Client: The target is a ribonuclease H family protein from Bdellovibrio.

Target sequence: MISFLRSLFKKKNNYQIYTDGSLKKNKGAWAFLILQNGRIICEKSGKEAGTTSLRMELKAAIEALKQVPMDSCITLHSDSRILIDTASKDMFQWQKNNWLKTKHRKIPDIDLVKELYYLTLNHKTEWKWVKAHSGNPNNERCDELCRLAH

Starting minibinder: GTEQKIARLERNFKADYRRYKRKMKGKSAEEQYIISKRFKKLAGRYLKRANRLYRQLRRERRRLGLPN

Modelled complex:
């Protein structure tokens, strides 16, 4: 019992996550890669019709965060500036403002943004922007997974 | 005795952990965050009490010349 209790407060769960989302014609795809100790421990992709590029980027991050244990230390990488700005800054301001962008304006994709917000809080999450097509093999693998999902 | 208190603490924690796992099923991310935060506080109290009881048990065994 006591060893299990102690494991609930362990600080050593460190993960690197790479995500990608894409839209091709009328079909969206999302993908993620999770690494621990330099090894890929999980990779997944999915597709969705009738969607947007932003929803696919949000979905990729959401699905990746669901795969790691609670209270993990995470660095999540994306080549989407909109995702990074949303996840590292805007959603915290929106949450402080009762999930309103302005007095009369709704937050786009608020259903996914709220989900992302609480998933982010379940971990110590750092968000990092990566330049697309810059030779990062993990970002390139996510791009490949999206292409294959289409 | 101390051993009986440890056994009771263990049973109570196992029950609370099963309840927590059941509560998490089918919940939104927001609900899961709230449930997990509450359970973390509870688990911390269990750990604090468990540490105290095991230290007390070690002291009692030393006084009686028993192995740890």
């Amino acid at each position: 019992m006591i060893s299990f209790l102690r494991s609930l407060f362990k600080k050593k769960n460190n993960y690197q996550i790479y995500t990608d989302g894409s839209l091709k014609k009328n079909k969206g795809a999302w993908a993620f890669l999770i690494l621990q100790n330099g090894r890929i421990i999980c990779e997944k992709s999915g597709k969705e019709a009738g969607t947007t590029s932003l929803r696919m980027e949000l979905k990729a991050a959401i699905e990746a965060l669901k795969q790691v244990p609670m209270d993990s230390c995470i660095t999540l990488h994306s080549d989407s500036r909109i995702l990074i700005d949303t996840a590292s800054k805007d959603m915290f301001q929106w949450q402080k403002n009762n999930w309103l962008k302005t007095k009369h304006r709704k937050i786009p994709d608020i259903d996914l943004v709220k989900e992302l917000y609480y998933l982010t809080l379940n971990h110590k999450t750092e968000w990092k922007w990566v330049k697309a097509h810059s030779g990062n093999p993990n970002n390139e693998r996510c791009d490949e997974l999206c292409r294959l999902a289409h | 005795g101390t051993e009986q208190k440890i056994a009771r603490l263990e049973r109570n924690f196992k029950a609370d952990y099963r309840r927590y796992k059941r509560k998490m099923k089918g919940k939104s991310a927001e609900e899961q965050y709230i449930i997990s935060k509450r359970f973390k506080k509870l688990a911390g109290r269990y750990l604090k009490r468990a540490n105290r009881l095991y230290r007390q048990l070690r002291r009692e065994r030393r006084r009686l010349g028993l192995p740890n």

Consultant: All structures and binding outcomes here are computed predictions, not measurements.

Client: How does the first round, E30L+Y33I+A50I in the binder, fare?

Consultant: It scores below the start, which remains our template, the best design so far. Binder E30 hydrogen-bonds to target Y118, Y33 lies against target Y118 and L121, and A50 meets target I2. The variant cannot be placed reliably, so the lost hydrogen bond and aromatic ring are only possible causes.

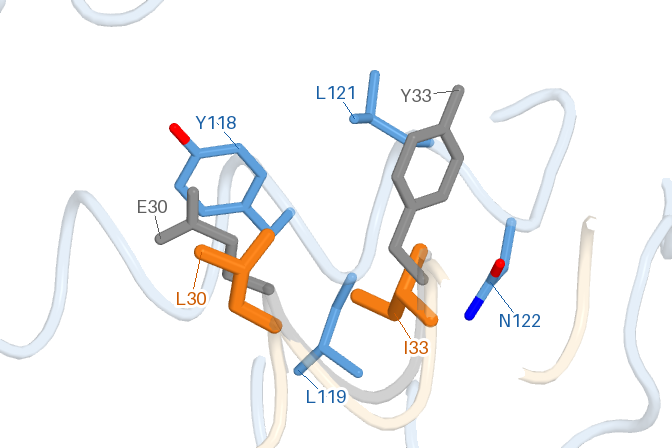
Y33I and E30L near target Y118 and L121, with old side chains gray, new ones orange and target residues blue. These views use one predicted model apiece and draw its polar contacts as dashes; a bond that most other predictions lack is treated as absent in the text.

Client: What about E10K+A29H?

Consultant: The pair is predicted to weaken binding. In the template, E10 rests on target M1 and A29 on target E115. One substitution reverses a charge and the other adds bulk, but the resulting pose is too uncertain to say which matters.

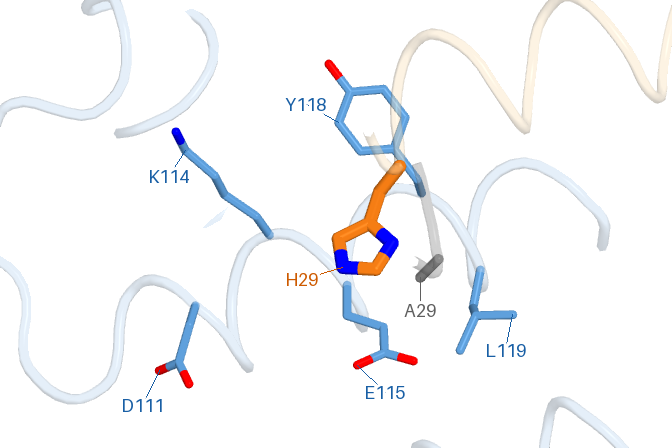
A29H near target E115, Y118 and L119.

Client: And E30V+S36N?

Consultant: It scores about level, so the template stays. V30 still contacts target Y118 without the hydrogen bond, while N36 lies against target M70 and hydrogen-bonds to target D71. Either the bond from E30 is dispensable or the new contacts offset its loss.

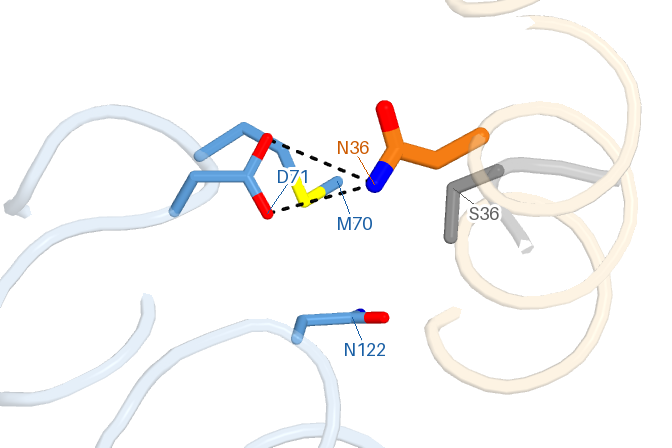
S36N near target M70, D71 and N122.

Client: What does E30N+Y33N+A43L do?

Consultant: The calculation strongly disfavors it. It alters two side chains on target Y118 and the alanine against target F9, and no dependable pose emerges. A small, polar asparagine plausibly cannot cover the surface that Y33 does.

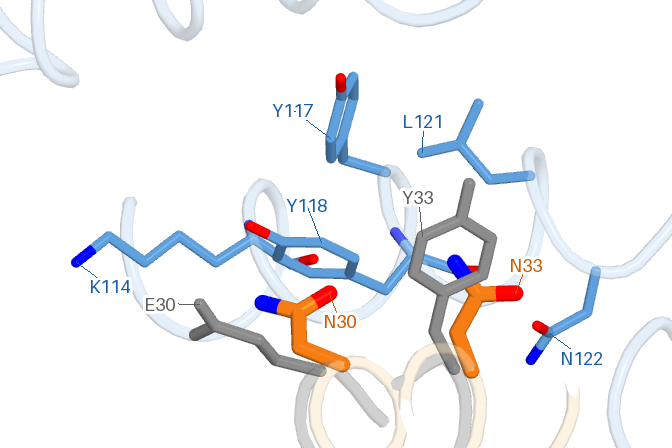
Y33N and E30N, laid onto the template's pose, near target Y118 and L121.

Client: How about K5Q+E31Q+G44R?

Consultant: Predicted binding is essentially unchanged, and these are not kept. Binder positions 5 and 31 have no consistent contact before or after. R44 reaches target F9, which the glycine only grazes, with no evident benefit.

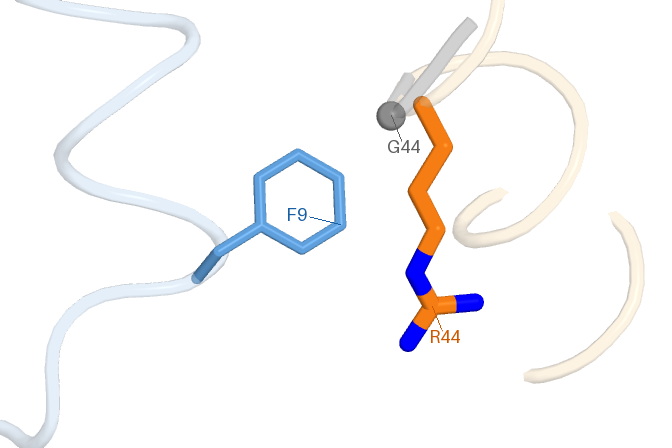
G44R beside target F9.

Client: And L9Y+F13K+A29R?

Consultant: This scores far below the template. Binder F13 sits among target M1, F4 and L5, with L9 also on target M1 and A29 on target E115. A charged lysine in that hydrophobic cluster is a likely cost, though the variant has no trustworthy placement to confirm it.

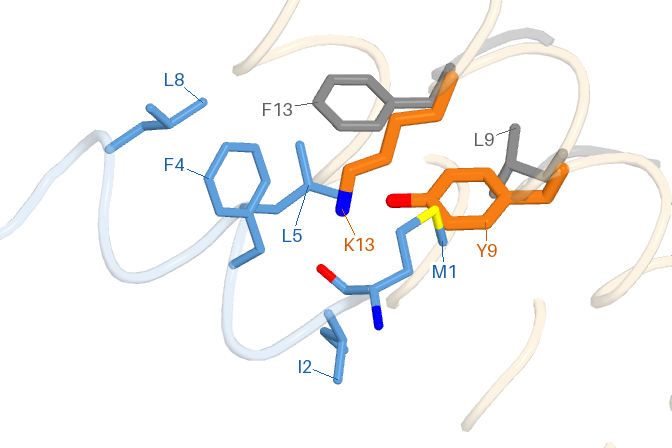
F13K and L9Y, laid onto the template's pose, near target M1, F4 and L5.

Client: What happens with A29F+Y33E+K40M?

Consultant: Binding is predicted to weaken. Methionine cannot keep K40's salt bridge to target D71, glutamate replaces the ring on target Y118 and L121, and position 29 grows much larger. Any could contribute, and the new contacts are unresolved.

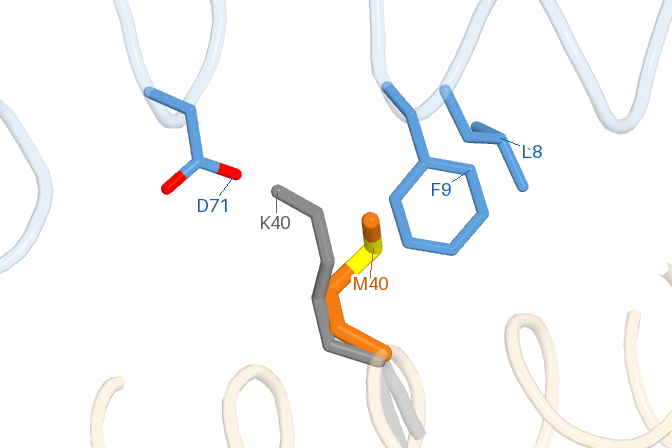
K40M, laid onto the template's pose, near target L8, F9 and D71.

Client: And E30W+L47E?

Consultant: It is heavily disfavored. Binder L47 lies on target L5 and F9, an oily surface ill suited to a carboxylate, and tryptophan may crowd target Y118. Both are inferences, since the binder finds no convincing position.

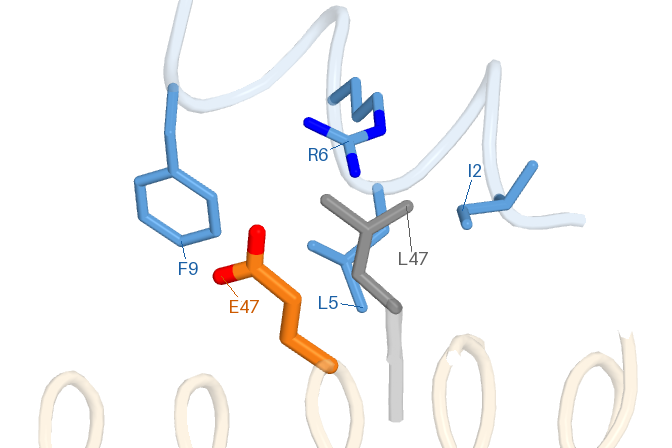
L47E near target L5, R6 and F9.

Client: How does A29N+E30N+Y33H compare?

Consultant: It scores below the template. All three original residues face the target helix carrying E115, Y118 and L121. The replacements may fit it less well, but the modelled arrangement is too doubtful to show how.

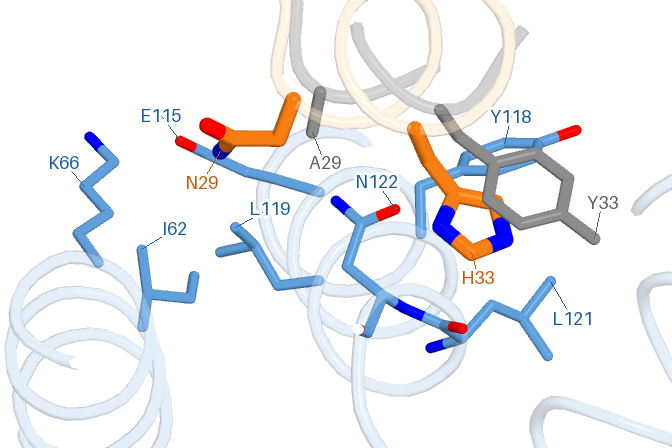
Y33H and A29N, laid onto the template's pose, near target E115, Y118 and L121.

Client: What about A50L+L66I?

Consultant: The calculation is about neutral, so the start remains the template. L50 only brushes target I2 and L5, while binder L47 picks up contact with target I2, perhaps compensating. Position 66, in a binder loop, makes no lasting contact either way.

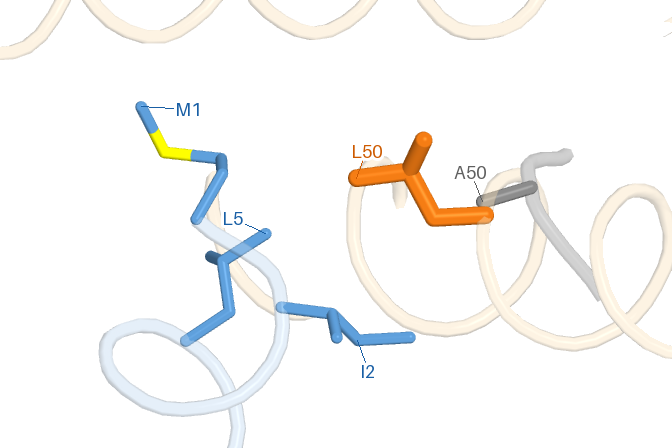
A50L near target M1, I2 and L5.

Client: And I34F+A43R?

Consultant: This is predicted to strengthen binding and becomes the template. R43 lies against target L8, where alanine met target F9, and F34 just reaches target Y118. The binder also shifts: L9 and E10 gain target F4, and F13 trades target L5 for L8. The gain may come from this repacking, and neither substitution can be credited alone.

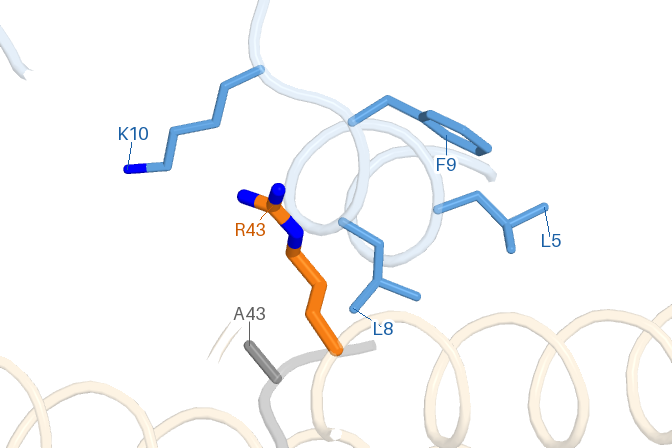
A43R near target L5, L8 and F9.

Client: What does L9Y+Y33L+R43K do?

Consultant: It scores below the new template. Y9 loses the leucine's contact with target F4, and K43 meets target F9 instead of L8. As the pose moves, F13 also leaves target F4. L33 keeps target Y118 and L121 and adds a backbone hydrogen bond to target N122, so the cost may lie around the target's N-terminus.

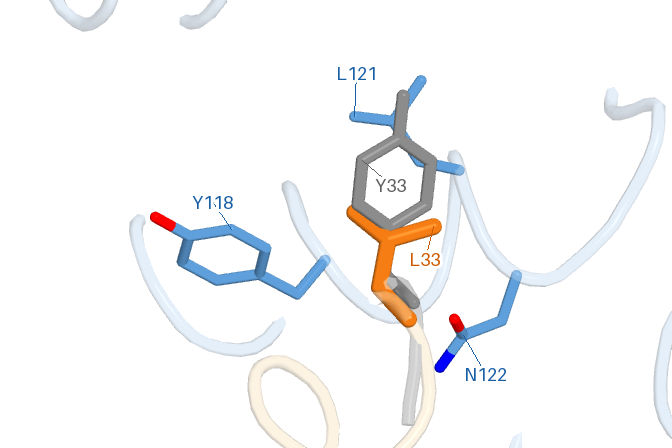
Y33L near target Y118, L121 and N122.

Client: And F13M+E30G?

Consultant: Predicted binding weakens sharply. The template has F13 on target F4 and L8, and E30 bonded to target Y118. Methionine lacks the flat ring, while glycine removes a side chain and may loosen the helix. Without a reliable structure, these remain guesses.

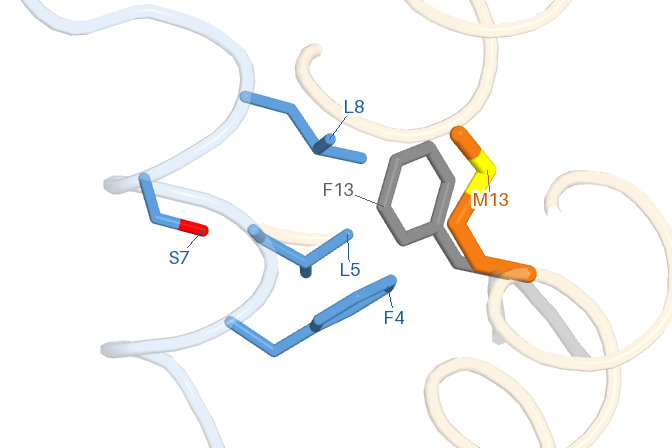
F13M near target F4, L5 and L8.

Client: How about F34Y+K40N?

Consultant: The calculation favors it, and both substitutions enter the template. Y34 still only skims target Y118, and N40 gives up the salt bridge to target D71. The backbone of binder A29 gains a hydrogen bond to target N122, but the contacts do not clearly explain the improvement.

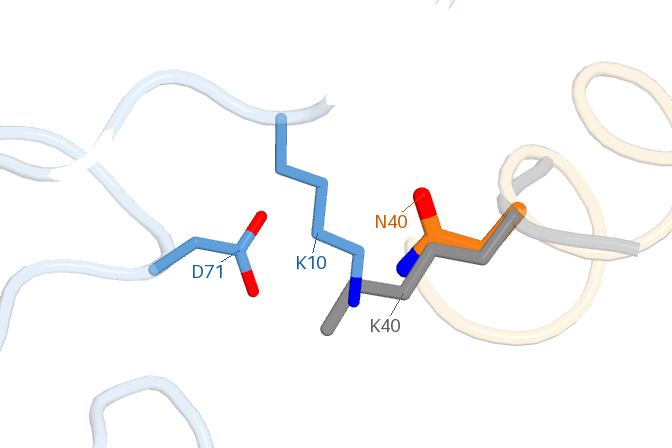
K40N near target K10 and D71.

Client: What about F13H+N40E?

Consultant: It scores far below the template. H13 still meets target F4 and L8, but its more polar ring probably suits them poorly. E40 has no stable contact and could be repelled by target D71. Binder L9 and L47 also lose target F4 and L8, respectively.

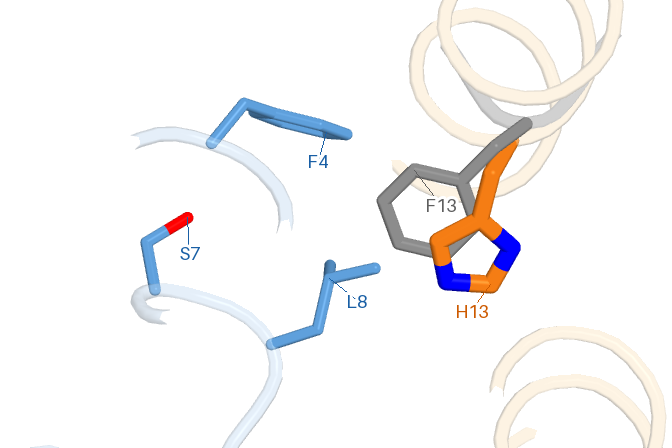
F13H near target F4, S7 and L8.

Client: And L9N+N40K+Y54E?

Consultant: This is predicted to strengthen binding greatly and becomes the template. E54 forms a salt bridge with target R6, replacing tyrosine's contact with target L5. The restored K40 pairs with target D71 and lies on target F9, while N9 gives up target F4. The pose shifts, and binder E10 now hydrogen-bonds to target S3 and the backbone of target F4. These polar contacts plausibly act together, and no single substitution is isolated.

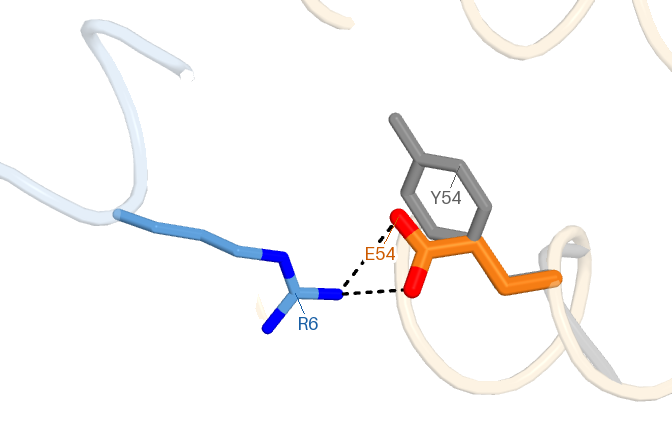
Y54E beside target R6, with the old binder laid onto the new pose.

Client: What does E10S+A50G do?

Consultant: It is strongly disfavored. Serine appears too short to keep E10's hydrogen bonds to target S3 and the backbone of target F4 and L5. Binder F13 and Y17 lose target F4 too. A50 has little contact to lose, though glycine may destabilize its helix.

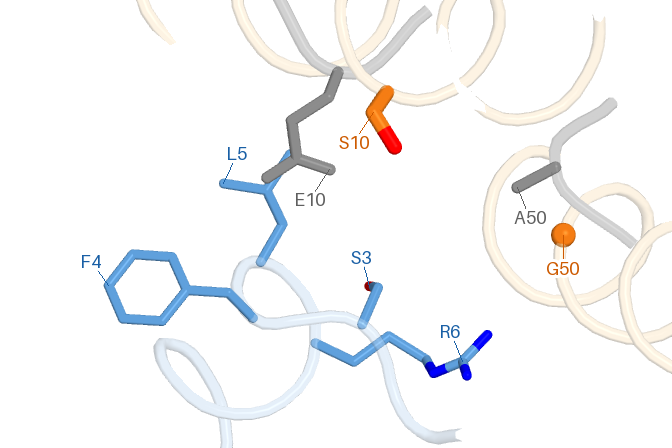
E10S and A50G near target S3, F4, L5 and R6.

Client: Which design is best overall?

Consultant: The one from the L9N+N40K+Y54E round, which scores far above the start and has a confidently predicted interface. Its net substitutions are L9N+I34Y+A43R+Y54E.

Final sequence: GTEQKIARNERNFKADYRRYKRKMKGKSAEEQYYISKRFKKLRGRYLKRANRLERQLRRERRRLGLPN

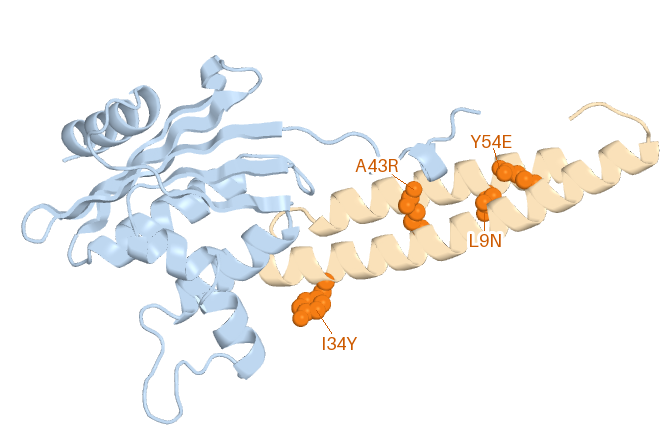
The final complex, with the target pale blue, the binder pale orange and side chains that differ from the start as orange spheres.

Client: What does this target want from a binder?

Consultant: The predictions favor covering two hydrophobic patches. Target F4, L5, L8 and F9 take aromatic or aliphatic side chains, here binder F13, Y17, F39, Y46 and L47. The target helix around Y118 and L121 takes the ring of binder Y33, flanked by a small A29, E30 and Y34.

Around these patches, they favor long charged side chains: E10 bonding to target S3 and the nearby backbone, R43 to the backbone of target L5, R6 and L8, and E54 pairing with target R6. K40 pairs with target D71, though one favored variant does without that bridge.

They argue against polar replacements for binder F13 or L47, replacing Y33, and shortening E10, with glycine in the helices also suspect. Each caution rests on combined substitutions, so the individual costs remain uncertain.